Interviewer: What chemical problem does this site pose?

Designer: The target, a domain-sized sequence from a Thermosipho transcriptional regulatory protein, mixes greasy side chains with lysines and acids across helices, strands and loops. Our nanobody has to cover the nonpolar parts while accommodating the charges beside them. All structures and binding effects here are computed, not measured.

Interviewer: The target sequence is: MKTNEIKKGEKIFEEGQEANSVYLIKSGEVVVKFGQLEEKLEKNDVIGIESLINENYTESAIAHTDVKLTELTPEEFKELYSGTDVEKKAIKSFTKRTMKLLGWL

The starting nanobody is: QVQLVESGGGLVQPGGSLRLSCVASGFTSGSYYMNWFRQAPGKEREFVAGVDSYDDYTYYADSVKGRFTVSRDDAKNTVYLQMNSLKPEDTGVYYCKRTDVSTLSSLWGQGTQVTVSS

Co-folded model of the target and the binder:
Amino acid sequence: MKTNEIKKGEKIFEEGQEANSVYLIKSGEVVVKFGQLEEKLEKNDVIGIESLINENYTESAIAHTDVKLTELTPEEFKELYSGTDVEKKAIKSFTKRTMKLLGWL
Amino acid sequence: QVQLVESGGGLVQPGGSLRLSCVASGFTSGSYYMNWFRQAPGKEREFVAGVDSYDDYTYYADSVKGRFTVSRDDAKNTVYLQMNSLKPEDTGVYYCKRTDVSTLSSLWGQGTQVTVSS
């Protein structure tokens, strides 16, 4: 795993890209774009959990401010954060965005 | 031989404070995660707070945020859980779990009892 600093306006990943990493937001804000929707995420939020199931990213992620991210492999995320509120919030956040995209929320 | 030993539990009145210690021995050098969990009688073990030694990132359950603080003293191979403004619902056995980043291997401590009661 490694920590990256991303400048405002830079892409972290793009929808349709092969998902190899999970990212934990350590500071700053990230905008995720999915369909015609977008949402701001911040410290303690997790993006890129599609990699846990070997899928492509279903959203694009862009630094809204300067951000600090920890990049983890799916195995690292599972073993290091299993059972924590970080894991629960990551799954809940992604599920809610998927439901919004489908019109269920 | 690798070991984790929790200590610092006890009986305290509501509004009180305790500091738990988790002392690690026999681990290789490198980054680790230390997570505190607790288990109340008749309930499932739940996450409390954790620290990532890689960049000193701390994270908390919503129920303890603002009241509990995790800290490290690597010279003593110890992670602390400072618990302030304790409530009866904080009662339980507190466990530390250490995961080494390089091996992704985990170990649990034996637990320390915290009782918050008037």

Numbering runs sequentially along each chain, with no antibody scheme. What does the first trial change?

Designer: It combines Y54->N and D55->Y in the binder's CDR2 with L104->W in CDR3. Y54 rests on target M1 and K2, D55 forms a salt bridge with target K26, and L104 lies against the target's helical E75, E76, E79 and L80. Predicted affinity falls sharply. No reliable pose emerges, and the edits can't be judged separately.

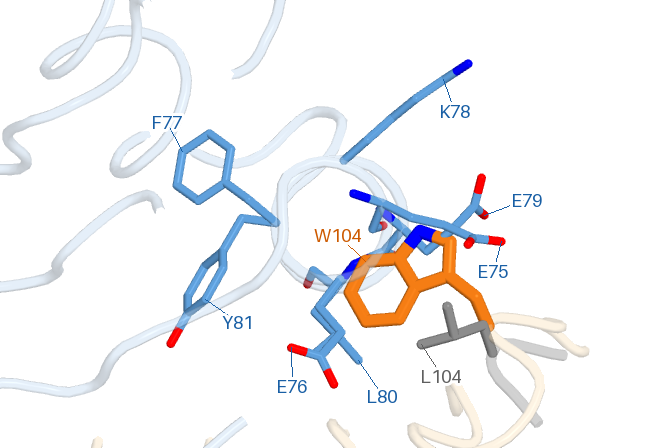
L104->W near target E75, E76, E79 and L80, with the old side chain gray, the new one orange and the target blue. In every panel, a dashed line is a polar contact in that particular model; the description keeps to bonds found in a majority of the models.

Interviewer: What about D52->L?

Designer: D52, in CDR2, also pairs with target K26. The variant is predicted to bind far more weakly, with no trustworthy placement. Leucine is similar in size but uncharged, so the lost salt bridge is the likely cause.

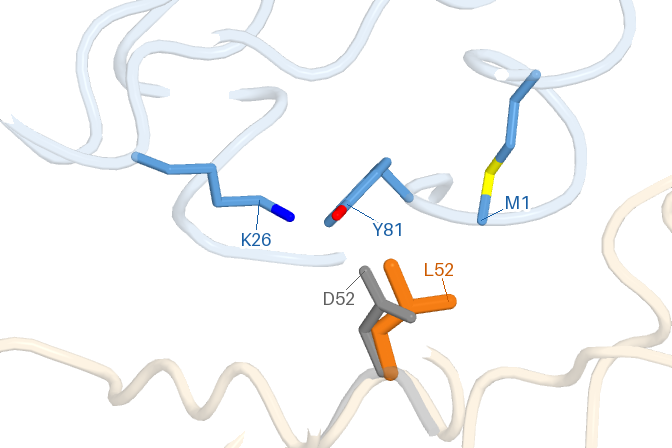
D52->L beside target M1, K26 and Y81.

Interviewer: And Y54->W, Y57->N and V101->I together?

Designer: Y54 touches target M1 and K2. Y57, also in CDR2, covers target L24, K26 and N44 and hydrogen-bonds to N44, while V101 in CDR3 meets target M1 and L80. The set is expected to hurt badly. It leaves the pose uncertain and no single edit to blame.

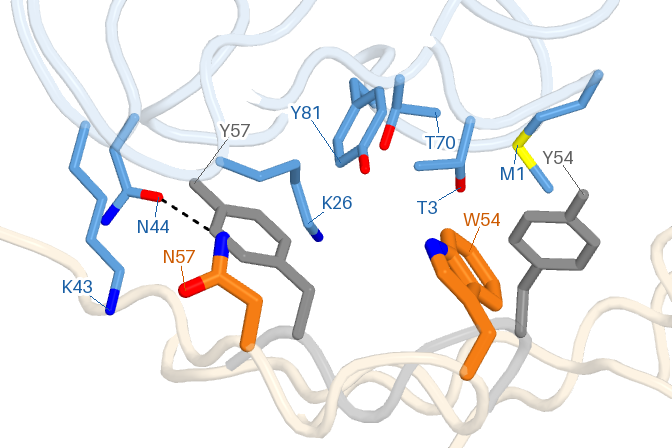
Y57->N and Y54->W near target M1, K26, N44 and Y81.

Interviewer: How does Y54->L fare alone?

Designer: It replaces the ring against target M1 and K2, and predicted affinity is about unchanged. Leucine keeps the M1 contact. Elsewhere, binder D55 gains a bridge to target K68 and binder L104 leaves target L80. A ring seems optional at 54, but the start remains the working design.

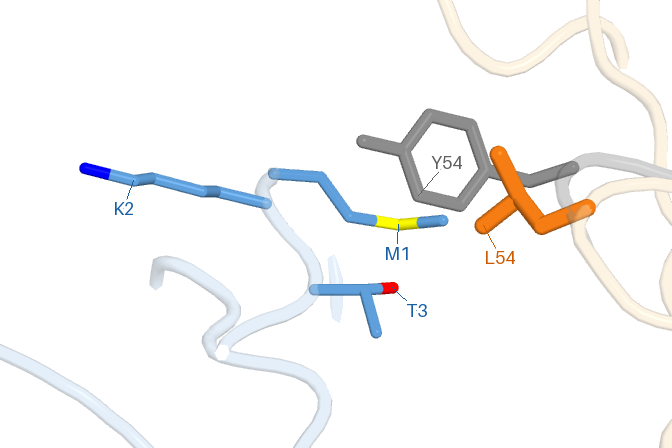
Y54->L beside target M1, K2 and T3.

Interviewer: What happens with D55->M?

Designer: This removes the other acid paired with target K26, and is predicted to impair binding severely. No dependable pose results. I infer that the lysine needs both acidic partners, since D52 alone doesn't compensate.

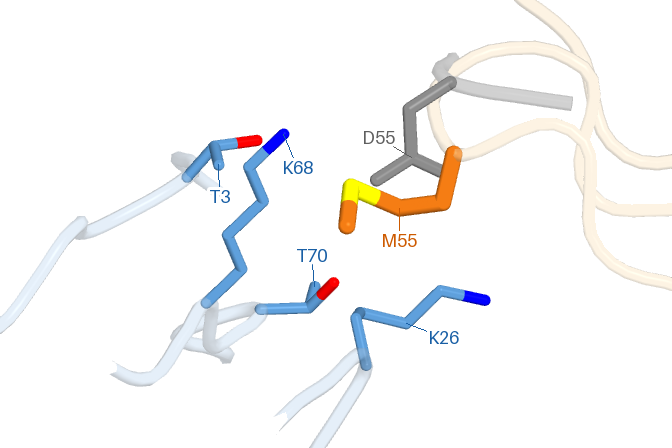
D55->M near target K26, K68 and T70.

Interviewer: And L104->Y, in CDR3?

Designer: The leucine spans target E75, E76, E79 and L80. With tyrosine, the binder is predicted to bind more weakly. The ring reaches only E76 and E79, and the pose shifts, gaining hydrogen bonds from binder Y60 to target D85 but loosening CDR2 from target M1 and K26. It probably fits the helix surface less well.

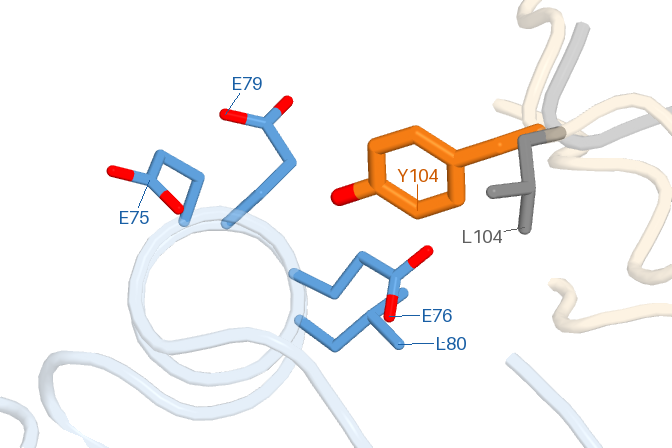
L104->Y against target E75, E76, E79 and L80.

Interviewer: What does Y59->W do?

Designer: Y59, in CDR2, sits on target Y81, T84 and V86. The edit is expected to hurt. Tryptophan keeps Y81 and V86 but loses T84, and binder Y54 comes off target M1. The larger ring may nudge the loop out of place.

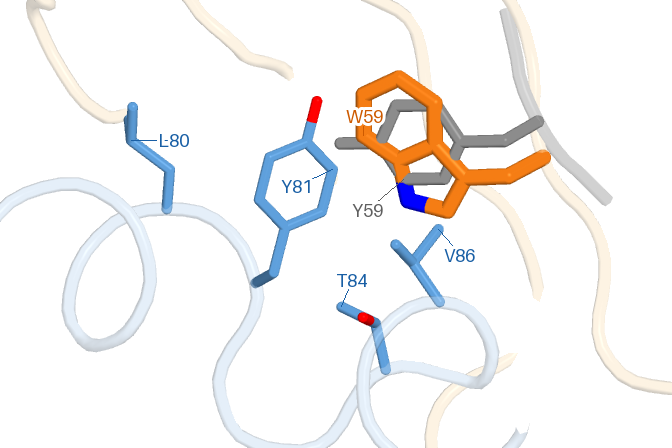
Y59->W among target Y81, T84 and V86.

Interviewer: How about Y33->H?

Designer: Y33, in CDR1, touches target M1, L80 and Y81, and hydrogen-bonds to Y81. Predicted affinity rises, and this becomes the working design. Histidine retains L80 and Y81 while giving up M1 and the hydrogen bond. A smaller ring may sit more comfortably, though the contacts don't explain the gain.

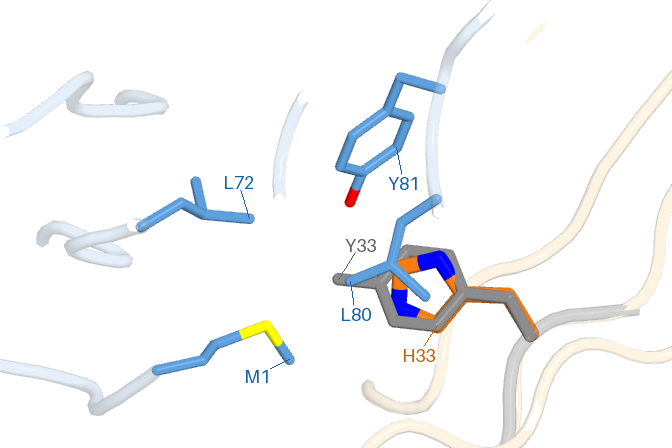
Y33->H beside target M1, L80 and Y81.

Interviewer: With H33 in place, what of Y57->F?

Designer: Y57 now contacts target L24, K26, N44 and V86. Removing its hydroxyl leaves predicted binding much the same, so the edit isn't kept. Phenylalanine still covers L24 and N44, suggesting that the hydroxyl contributes little.

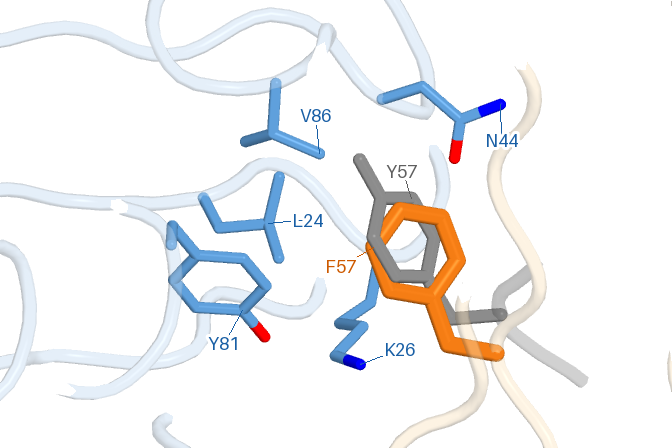
Y57->F near target L24, K26, N44 and V86.

Interviewer: And Y57->I, Y59->R and V101->N at once?

Designer: Y57 has those same partners, Y59 covers target Y81, T84 and V86, and V101 touches target M1. Predicted affinity falls steeply, and the complex can't be placed with confidence. Losing both rings and a greasy valine may strip away too much packing, but their shares are unknown.

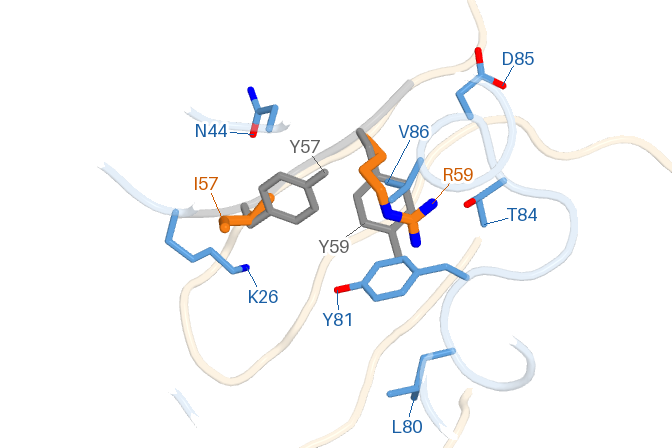
Y59->R and Y57->I near target K26, N44, Y81 and V86.

Interviewer: What about Y59->M?

Designer: It swaps the ring on target Y81, T84 and V86 for a flexible chain. No real change in binding is expected, and Y59 stays. Methionine holds Y81 and V86 without T84. Tryptophan loses T84 too, so its penalty more likely reflects bulk.

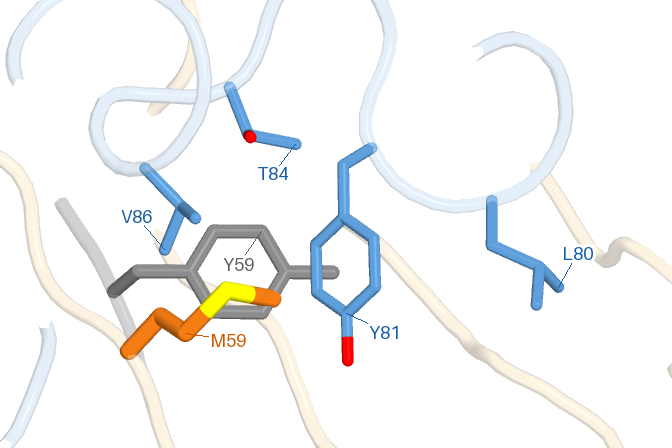
Y59->M among target Y81, T84 and V86.

Interviewer: And Y54->F?

Designer: In the working design, Y54 touches target M1 and hydrogen-bonds to target T3. The variant is predicted to bind more tightly and is carried forward. Phenylalanine nestles among target M1, L24, K26, T70 and Y81. Binder H33 gains a hydrogen bond to Y81, and binder D55 a bridge to target K43. Without its hydroxyl, the ring can presumably settle into more nonpolar surroundings.

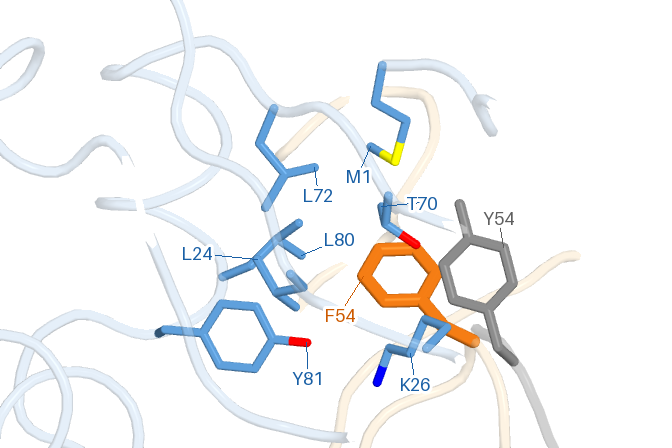
Y54->F among target M1, L24, K26, T70 and Y81.

Interviewer: What does D52->E do on that background?

Designer: D52 bridges to target K26, and both touches and hydrogen-bonds to target Y81. Predicted affinity holds about level, so the working design stands. Glutamate keeps all of this while neighbouring contacts rearrange. Set beside the leucine result, that suggests charge matters more than length.

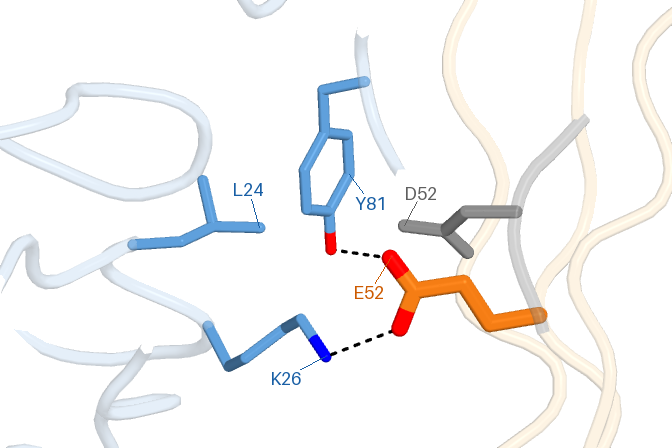
D52->E beside target L24, K26 and Y81.

Interviewer: What if D52->E comes with F54->Y and Y57->F?

Designer: D52 engages target K26 and Y81, F54 sits among target M1, L24, K26, T70 and Y81, and Y57 touches only target N44. The combination is predicted to improve binding and becomes the working design. E52 keeps the salt bridge and hydrogen bond, Y54 retreats to M1, and F57 spreads over target L24, K26, K43 and N44. Binder H33 switches its hydrogen bond to the backbone of target L80.

Separately, E52 and F57 make little difference, and restoring Y54 reverses an earlier gain. The edits probably depend on each other, with ring 57 taking over L24 and K26 from ring 54.

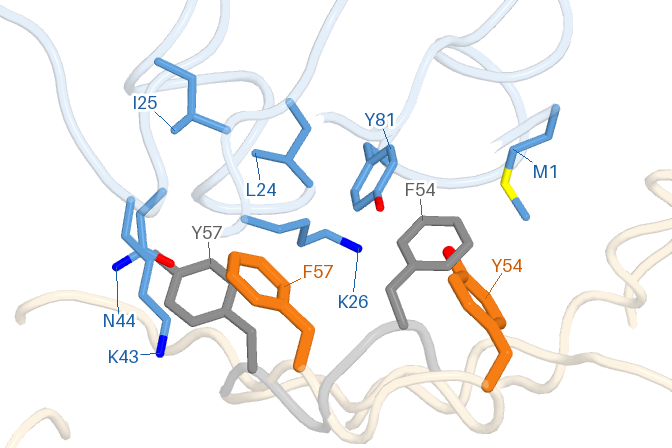
Y57->F and F54->Y near target M1, L24, K26, K43 and N44.

Interviewer: How does T99->F fare?

Designer: T99, in CDR3, rests on target L80. The edit is expected to hurt greatly. Phenylalanine adds target E79, but the pose moves: binder H33 loses its backbone hydrogen bond and binder F57 leaves target K26. There seems too little room for a ring.

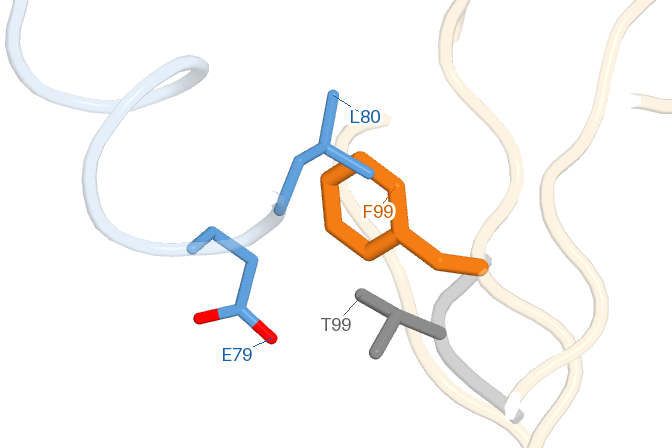
T99->F against target E79 and L80.

Interviewer: And F57->I?

Designer: The ring covers target L24, K26, K43 and N44. The variant is predicted to bind much more weakly. Isoleucine reaches only K26, and binder D55 loses its bridge to that lysine, while H33 and Y54 also lose contacts. A broad, flat side chain apparently supports the loop in a way that greasiness alone can't.

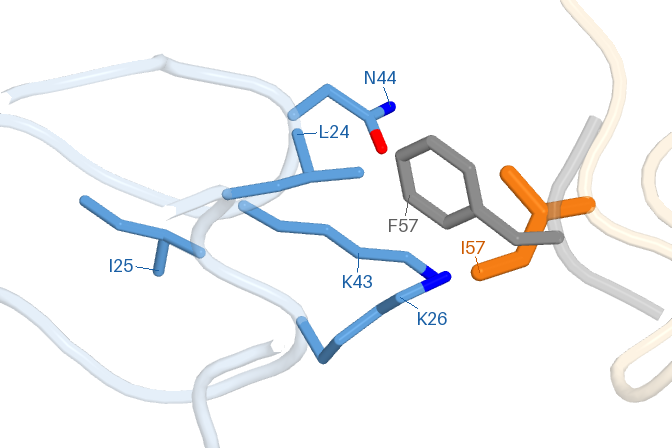
F57->I beside target L24, K26, K43 and N44.

Interviewer: What about F57->I alongside N35->Q and Y59->N?

Designer: F57 has the partners just described, N35 in CDR1 only grazes target L80 and T84, and Y59 covers target Y81, T84 and V86. Predicted affinity falls a long way. Q35 hydrogen-bonds to the L80 backbone, but I57 keeps only K26 and N59 only V86. I57 alone could account for the drop, so the others remain hard to judge.

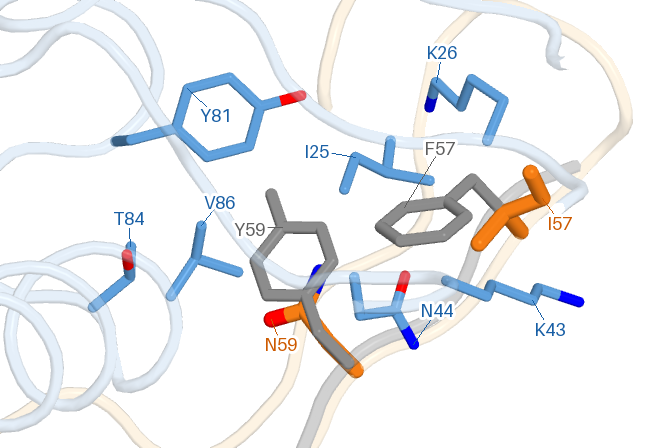
F57->I and Y59->N near target K26, N44, Y81 and V86.

Interviewer: And Y54->L, D55->F and L104->H?

Designer: Y54 touches target M1, D55 pairs with target K26, and L104 lies along target E75, E76, E79 and L80. Together the edits are predicted to impair binding heavily, and no credible pose appears. Losing the acid at 55 is a plausible cause, given the methionine result, but it isn't isolated here.

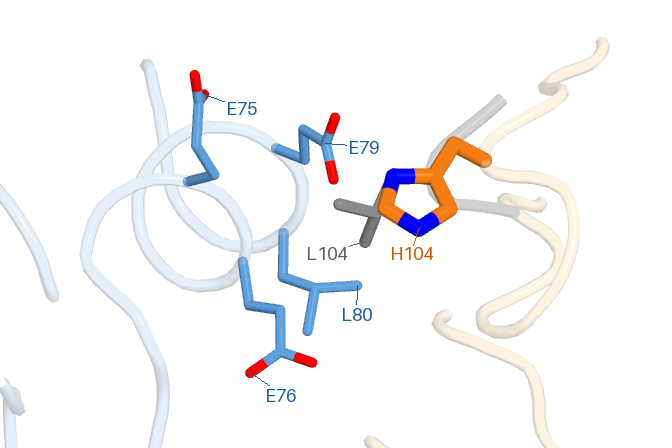
L104->H near target E75, E76, E79 and L80.

Interviewer: Which design comes out best overall?

Designer: The one carrying Y33->H, D52->E and Y57->F, with tyrosine back at 54. It is predicted to bind far more tightly than the start, with a confidently modelled interface.

Its sequence is: QVQLVESGGGLVQPGGSLRLSCVASGFTSGSYHMNWFRQAPGKEREFVAGVESYDDFTYYADSVKGRFTVSRDDAKNTVYLQMNSLKPEDTGVYYCKRTDVSTLSSLWGQGTQVTVSS

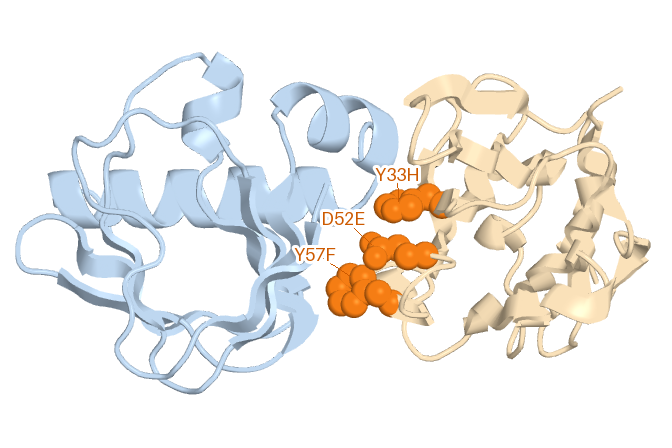
The whole final complex, with the target pale blue, the binder pale orange and the side chains that differ from the start as orange spheres.

Interviewer: So what does this target want from a binder?

Designer: The predictions favor acids at binder positions 52 and 55 for target K26, and an aromatic ring at 57 across target L24, K26, K43 and N44. Around target L80 and Y81, they favor histidine at 33, a small residue such as threonine at 99, and leucine at 104. Position 59 accepts tyrosine or methionine against target Y81 and V86. Position 54 tolerates leucine or a six-membered ring, with the choice apparently depending on its neighbours. Framework F37 and F47 cover target G83 to D85, and binder D62 pairs with target K89, though no trial tests them.

The predictions argue against neutralizing either acid at 52 or 55, replacing ring 57 with isoleucine, or putting bulkier rings at 59, 99 or 104.